Side-chain variation in an antibody Fv against a dihydrodipicolinate synthase family protein

The target is a dihydrodipicolinate synthase family protein, or possibly one domain of it. Its site spans helices, strands and loops, with aromatic and aliphatic side chains among charged ones.

Target sequence: MSAVRAGISGIMLPTVFPSLDHALPVLWDHVRRRPVRAAHRDFIRLCIGPGGGDGVAECLSRGGRWSVTLYIGDMTDWTAHPITITTRHAP

Starting antibody Fv: VH: QVQLQQSGPRLVRPSQTLSLTCAISGDSISSDEILWSWIRQSPSRGLEWLGRTQYNSVMLNDYAVSVKSRITVNPDTSRNQFTLQLNSVTPEDTALYYCARLPPPPLFGEKDYWGQGTLVTVSS VL: QSALTQPASVSGSPGQSITISCTGTSSDFENLYPVSWYQQHPDKAPKVLLYDVSERASGVSSRFSGSKSGNTASLTISGLQAEDQADYHCSSLASPYRYVFGGGTKLTVL

Predicted starting complex, target first:
């Protein structure tokens, strides 16, 4: 179990969490309330939402970092917000 | 403009390894989250996604369950290309093989790009 | 054995509307996401028509439309024309980064 640093550009400042399991609910809470297209929200939910996280854990274990871009808005007016998670070694 | 150029042999004997290469121009194999994929098509199974390599801080691979034991996708970042290796082929692996740039789903306005296709026959 | 089930063939006469379905076959696909539709003419690679369920790719006629309800997505072609005769494939995800395709549907314009 390794500490992680997680943030959402322009939405949530990078924050250190004791583990991925602690970070994911916080990241998801920031995302699920945003005006995000339903299909895109479902994709992000598969990545970091309830029941998700296995793909993120694999990326972290192999490369120490995972990222995906969150798009807030609709097809004609959106903003891009990278979600980034990096491993930190246990203290 | 993104283009994918395929190369490799068209005839492979049973039990040998099928090997194909996809060269990328107009984009980088290290573009974040793009699914650089191999897809094949046969009359009996239609389109079948086989596997991909993907950059997310490092090159990561994933494969369809049906071929997972026999497949490798090898990225070559210095040559901006990726290869398919499918081991222990049988006549059932005879198909039209495509490489493709598939965007991570869904990105606004993103397009997919496909190579020209290579018909590979597995026969004695 | 496709994770996504499509009818093998559909047909229609010029000017008619037709609909091609794409249905998830397991609990992993109870809410298809995302859904893309590809058109493939003989001897050519597939080309995207629709992405994100209903968004048309650049240059695609408004005669092509898409929808989704639960585990079933639909491609509708209105005002059927001879050049619409082709194979149509749907795709979705088995996991965040694993694409799957339907078995394909041959559309015949009568």
């Amino acid at each position: 179990m390794s500490a992680v640093r997680a943030g959402i550009s322009g939405i949530m400042l990078p924050t250190v969490f004791p583990s991925l399991d602690h970070a994911l609910p916080v990241l998801w809470d920031h995302v699920r309330r945003r005006p995000v297209r339903a299909a895109h929200r479902d994709f992000i939910r598969l990545c970091i939402g309830p029941g998700g996280g296995d793909g993120v854990a694999e990326c972290l274990s192999r490369g120490g970092r995972w990222s995906v871009t969150l798009y807030i808005g609709d097809m004609t007016d959106w903003t891009a917000h990278p979600i980034t998670i990096t491993t930190r070694h246990a203290p | 403009q993104v283009q994918l150029q395929q190369s490799g042999p068209r005839l492979v004997r049973p039990s040998q390894t099928l090997s194909l290469t996809c060269a990328i121009s107009g984009d980088s194999i290290s573009s974040d989250e793009i699914l650089w994929s191999w897809i094949r098509q046969s009359p009996s199974r239609g389109l079948e996604w086989l596997g991909r390599t993907q950059y997310n801080s490092v090159m990561l691979n994933d494969y369809a369950v049906s071929v997972k034991s026999r497949i490798t996708v090898n990225p070559d970042t210095s040559r901006n290309q990726f290869t398919l290796q499918l081991n222990s082929v049988t006549p059932e692996d005879t198909a039209l093989y495509y490489c493709a740039r598939l965007p991570p789903p869904p990105l606004f306005g993103e397009k997919d790009y496909w190579g020209q296709g290579t018909l590979v026959t597995v026969s004695s | 054995q496709s994770a996504l089930t499509q009818p093998a063939s559909v047909s229609g006469s010029p000017g008619q509307s037709i609909t091609i379905s794409c249905t998830g076959t397991s609990s992993d696909f109870e809410n298809l996401y995302p859904v893309s539709w590809y058109q493939q003419h003989p001897d050519k690679a597939p080309k995207v028509l629709l992405y994100d369920v209903s968004e048309r790719a650049s240059g695609v006629s408004s005669r092509f439309s898409g929808s989704k309800s639960g585990n079933t997505a639909s491609l509708t072609i209105s005002g059927l024309q001879a050049e619409d005769q082709a194979d149509y494939h749907c795709s979705s995800l088995a996991s965040p980064y694993r694409y799957v395709f339907g078995g394909g549907t041959k559309l015949t314009v009568l």

All complexes here are modelled, and the binding outcomes drawn from them are predicted rather than measured. The prefixes H: and L: mark the binder's heavy and light chains, each numbered sequentially, while target residues have no prefix.

Initially, CDR-H2 lies against C59, R62 and the stretch from R65 to S67, and CDR-H3 meets H40, F43, Y71, M75 and W78. The light chain covers R37 and helical residues from A39 to C47. Each variant is built on and compared with the current lead, at first the starting design.

Assessed for target binding, the variant with L:N31E, L:Y33P and L:D52Y is predicted to bind less strongly than the current lead. In the lead, L:N31 has no steady contact, L:Y33 rests on A39, D42 and F43, and L:D52 forms a salt bridge with R37. The variant has no reliable pose, so lost packing and charge pairing are only plausible causes.

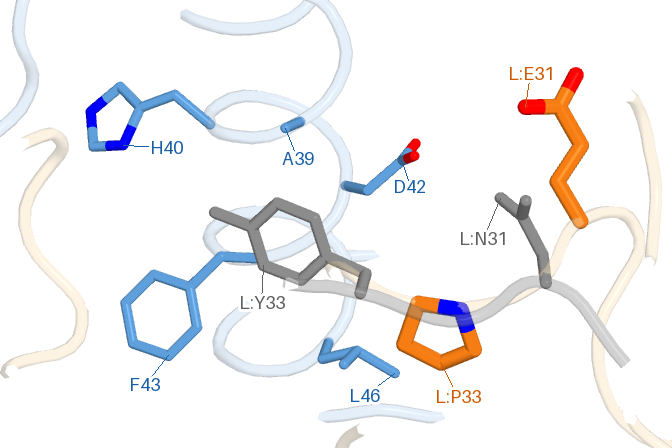
L:Y33P and L:N31E near A39, D42 and F43, with old side chains gray, new ones orange and target residues blue. Here and below, any dashes link polar atoms that lie close in one sampled model; the text follows the consensus of the predictions, so the two can differ.

By the model's reckoning, the variant with H:D32T and H:P105E is a weaker binder than the current lead. H:D32 has no consistent partner, whereas H:P105 in CDR-H3 sits against F43. A carboxylate would probably suit that ring poorly, although the new placement is uncertain.

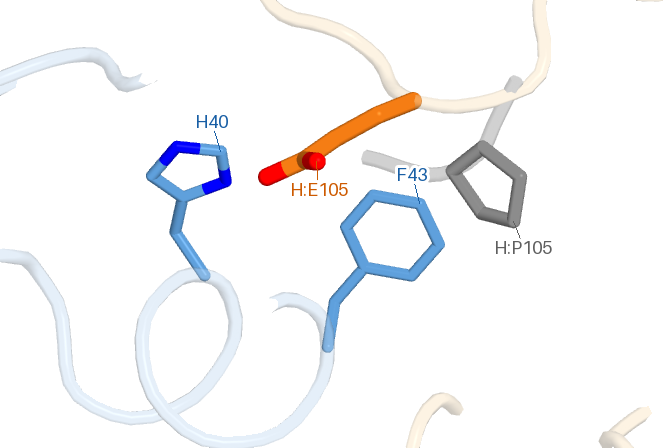
H:P105E beside H40 and F43, overlaid on the earlier pose.

The variant with H:S57R, L:P96M and L:Y97N is dropped, since it is predicted to bind worse. H:S57 hydrogen-bonds to the R65 backbone, while in CDR-L3, L:P96 touches L46 and C47 and L:Y97 touches F43. With the new contacts unresolved, disruption of either region could be responsible.

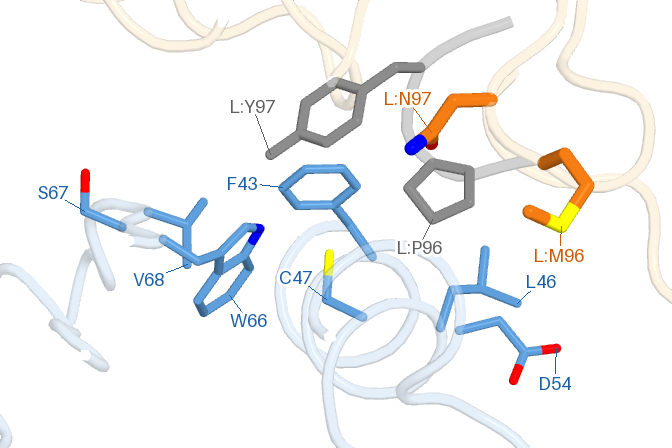
L:P96M and L:Y97N near F43, L46 and C47, overlaid on the earlier pose.

With H:S57K, H:L60M and L:E55K, the modelled grip on the target is looser than before. These swaps alter the serine at R65, the leucine against C59 and R62, and the glutamate paired with R37. No dependable pose emerges, but lysines near two target arginines may be repelled.

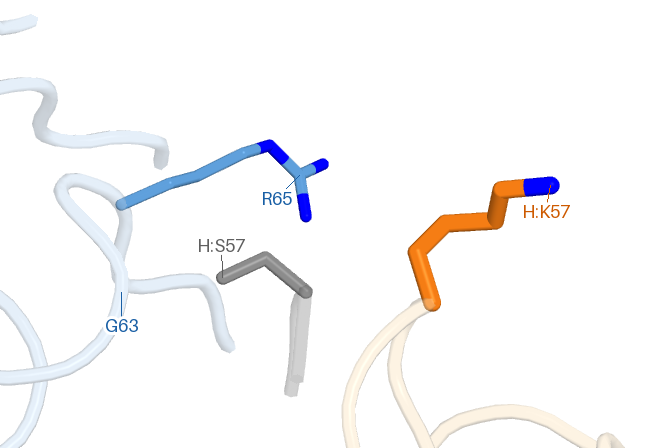
H:S57K beside G63 and R65, overlaid on the earlier pose.

The predicted affinity of the variant with H:N61E and L:Y33H comes out behind that of the current lead. H:N61 only grazes R62, whereas L:Y33 covers A39, D42 and F43. Histidine may fit that surface less well, but the complex is too uncertain to show this.

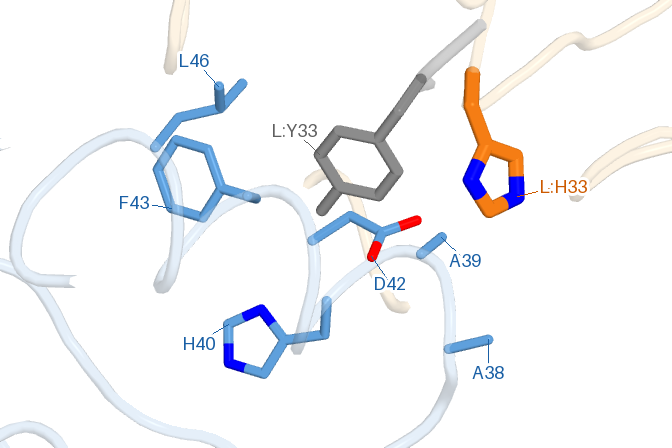
L:Y33H with A39, D42 and F43.

When the variant with L:Y33N and L:E55D is assessed, its computed binding is weaker than the current lead's. Asparagine offers the helix less nonpolar surface, and aspartate has a shorter reach toward R37. Either could matter, though no trustworthy pose supports the inference.

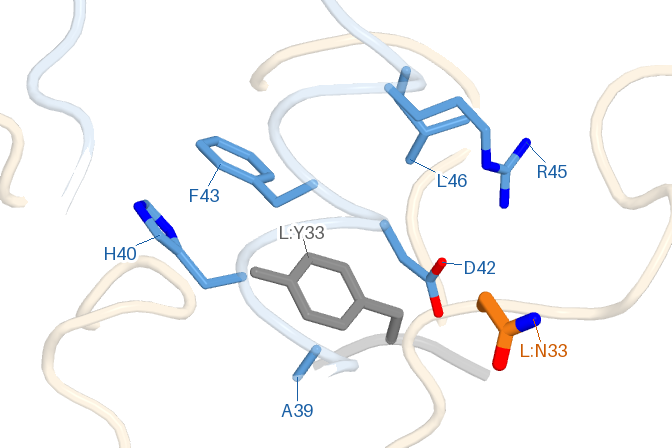
L:Y33N with A39, D42, F43 and L46.

The model rates the variant with H:D32Y and H:S57Q a weaker binder than the current lead. It adds a ring where there was no steady contact and lengthens the residue bonded to the R65 backbone. Crowding is conceivable, but the new geometry is unsettled.

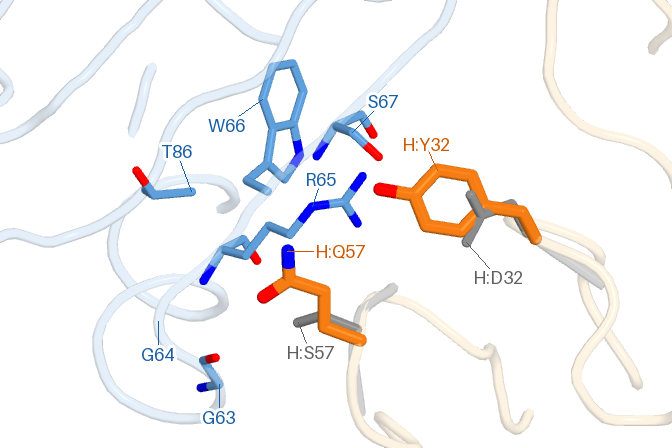
H:S57Q and H:D32Y near R65, W66 and S67, overlaid on the earlier pose.

The variant with H:F108Y and L:P96W is set aside, with worse predicted binding. H:F108 lies among Y71, M75 and W78, where a hydroxyl may be hard to bury, and tryptophan could crowd the place L:P96 occupies against L46 and C47. Neither new side chain is reliably placed.

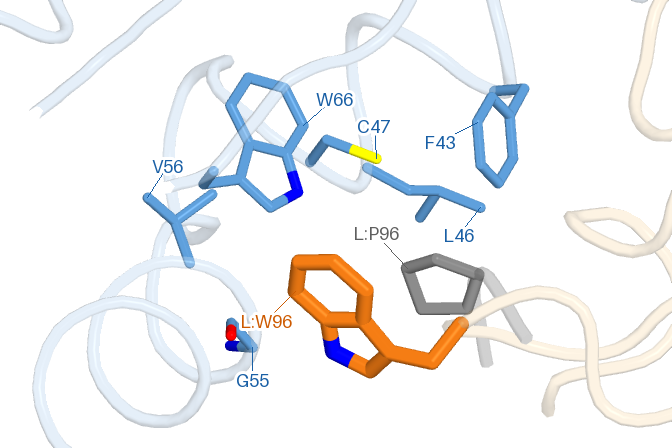
L:P96W with F43, L46 and C47.

The variant with H:N56M, H:L107F and L:E55I has a looser predicted hold than the current lead. H:N56 touches C59 and W66 and hydrogen-bonds to the S67 backbone, H:L107 meets Y71, and L:E55 pairs with R37. Removing the amide and carboxylate may sacrifice polar bonds, although no clear pose confirms it.

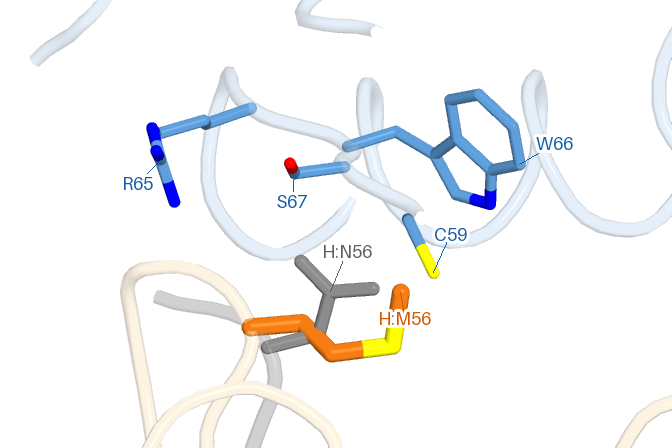
H:N56M with C59, W66 and S67.

Set against the current lead, the predicted affinity of the variant with H:E33Q, L:Y33I and L:V53D comes out far ahead, and all three swaps are carried forward. In CDR-H1, H:E33 leaned on V68, whereas glutamine hydrogen-bonds to the S67 backbone, perhaps because its amide can donate as well as accept. L:I33 keeps only D42 of the tyrosine's partners, and L:D53, like the valine, has no steady contact. Elsewhere, L:L93 gains F43 and L46, H:V58 gains G64, and H:N56 leaves C59. The interface appears to resettle, with no single swap isolated as the cause.

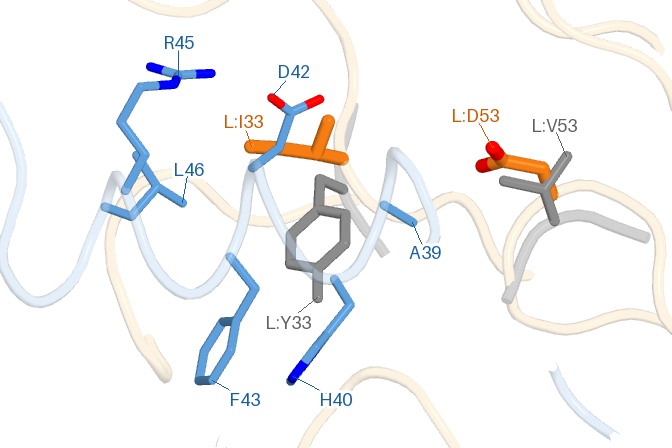
L:Y33I and L:V53D near A39, D42, F43 and L46.

Evaluated next, the variant with L:P34L and L:Y97R is predicted to bind far more strongly and becomes the current lead. In CDR-L1, L:P34 merely brushed A39, but leucine reaches D42 and F43. L:R97 gives up the tyrosine's F43 contact and only skims D54, G55 and E58. Meanwhile, L:D52 meets A39 and framework residue L:K68 forms a salt bridge with D42. Fuller coverage of the helix may explain the gain.

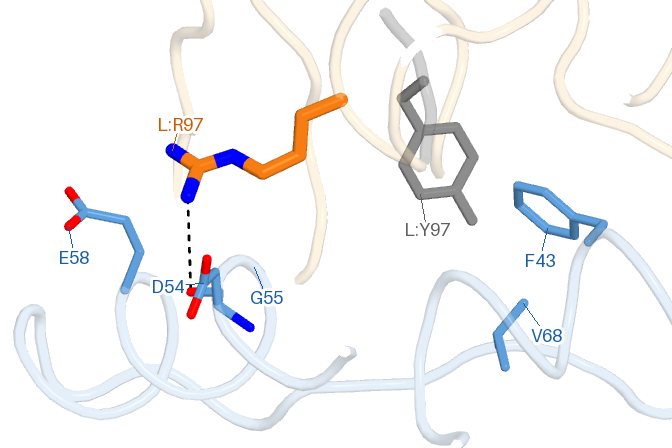
L:Y97R with F43, D54, G55 and E58.

As the model has it, the variant with H:P106Q and L:I33D is a weaker binder than the current lead. Glutamine trades the proline's present partners, H40 and Y71, for F43, and H:F108 gains R37. L:I33 now rests on L46; aspartate keeps that contact and pairs with R45, but also approaches D42. Like-charge repulsion or lost proline packing may outweigh the new salt bridge.

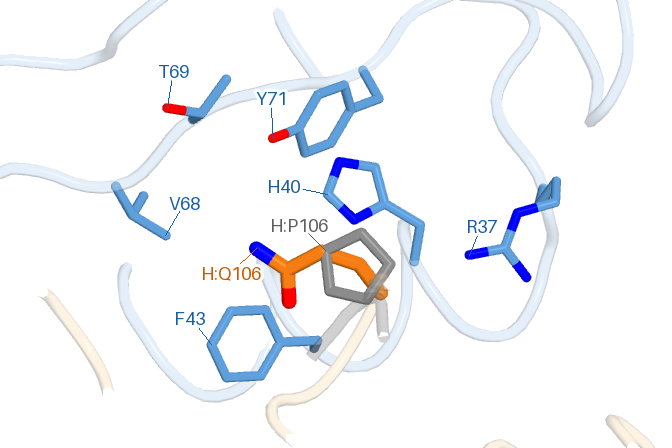
H:P106Q with H40, F43 and Y71.

The variant with H:S57M, L:L34Y and L:S95R is discarded, its predicted binding being far worse. It enlarges the serine bonded to R65, the leucine against D42 and F43, and a serine at the edge of L46. Excess bulk is a reasonable suspicion, but there is no reliable structure to check it against.

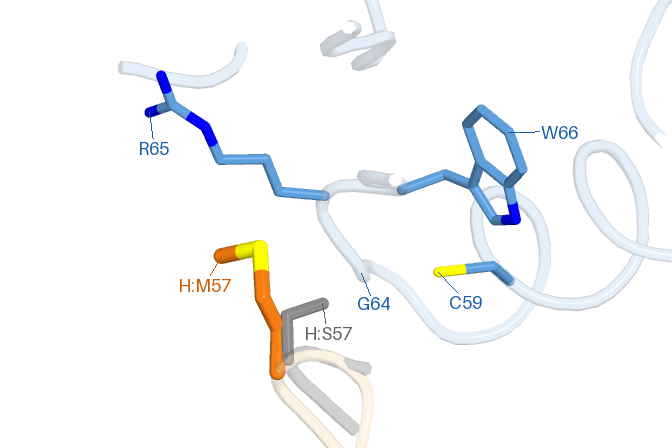
H:S57M near G64, R65 and W66, overlaid on the earlier pose.

With H:M59F and L:R97Y, the computed grip is tighter than before, and this variant becomes the current lead. The restored tyrosine regains F43, while H:F59 keeps the backbone hydrogen bond that methionine made to R62. Renewed aromatic packing is the visible explanation, although the phenylalanine may also contribute.

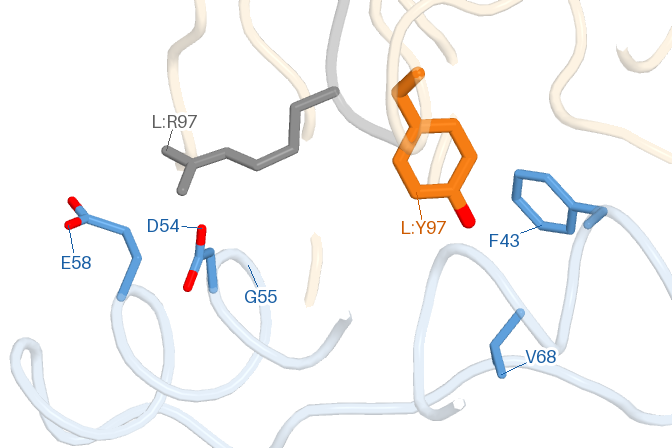
L:R97Y with F43, D54, G55 and E58.

The expected affinity of the variant with H:V58N, H:P106F and L:I33V falls far behind the current lead's. H:F106 adds F43 to H40 and Y71, L:V33 adds D42 to L46, and H:F108 gains R37. However, H:N58 loses the valine's hold on G64, H:N56 leaves W66, H:L60 leaves E58, and H:S57 loses its bond to the R65 backbone. The extra contacts apparently cannot offset a loosened CDR-H2.

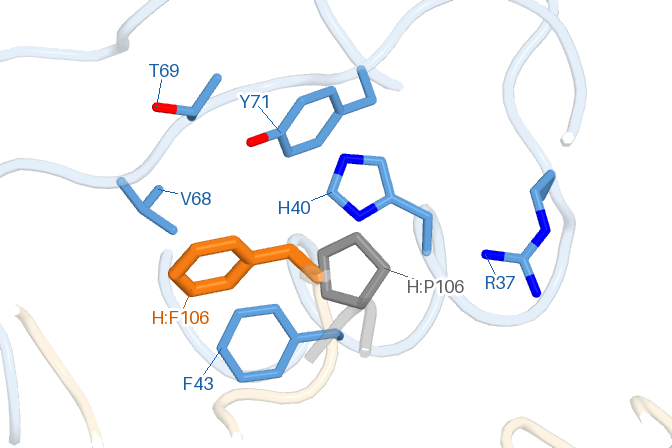
H:P106F with H40, F43 and Y71.

On assessment, the variant with H:F108M and L:Y51H is predicted to bind about as strongly as the current lead, which is retained. Methionine preserves contact with Y71, M75 and W78, suggesting that a flexible nonpolar chain can stand in for the ring. Framework residue L:H51 keeps little of the tyrosine's contact with M75, while L:L34 picks up D42.

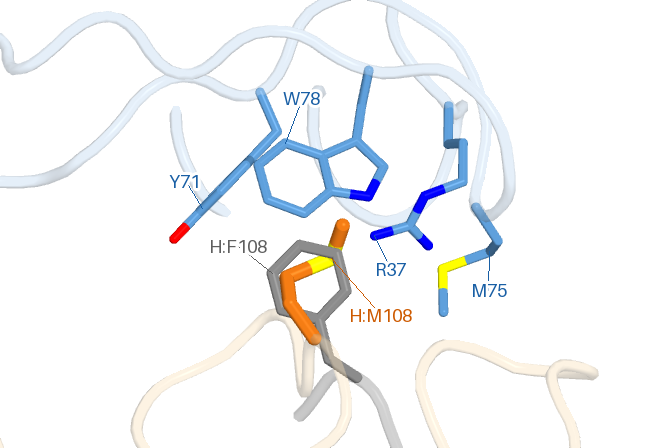
H:F108M with Y71, M75 and W78.

The best design overall carries H:E33Q, H:M59F, L:Y33I, L:P34L and L:V53D. Its interface is confidently modelled, and it is predicted to bind far better than the start.

Final sequence: VH: QVQLQQSGPRLVRPSQTLSLTCAISGDSISSDQILWSWIRQSPSRGLEWLGRTQYNSVFLNDYAVSVKSRITVNPDTSRNQFTLQLNSVTPEDTALYYCARLPPPPLFGEKDYWGQGTLVTVSS VL: QSALTQPASVSGSPGQSITISCTGTSSDFENLILVSWYQQHPDKAPKVLLYDDSERASGVSSRFSGSKSGNTASLTISGLQAEDQADYHCSSLASPYRYVFGGGTKLTVL

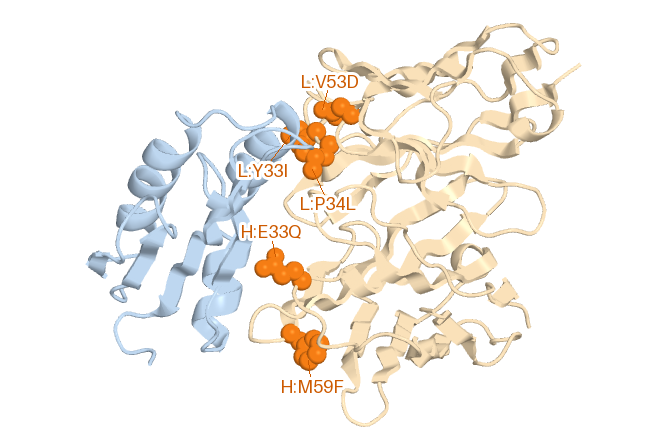
The final complex, with the target pale blue, the binder pale orange and side chains that differ from the start as orange spheres.

The predictions favor nonpolar coverage of the helical surface around F43 and L46, supplied by aliphatic L:I33, L:L34 and L:L93, compact L:P96 and H:P105, and aromatic L:Y97. They also favor H:P106 against H40 and Y71, and phenylalanine or methionine at H:108 among Y71, M75 and W78. Complementary charges accompany this packing, with L:D52 at R37 and L:K68 at D42. Along the target backbone at R65 and S67, the preferred partners are the neutral hydrogen-bonding residues H:Q33, H:N56 and H:S57.

Because the swaps come in groups, the cautions are provisional. The predictions argue against larger residues at H:57 or L:96, replacing the CDR-H3 prolines at the interface, and gaining contacts at the expense of CDR-H2. An acid at L:33 near D42 is also suspect, although the best design tolerates L:D53 close to the same charge.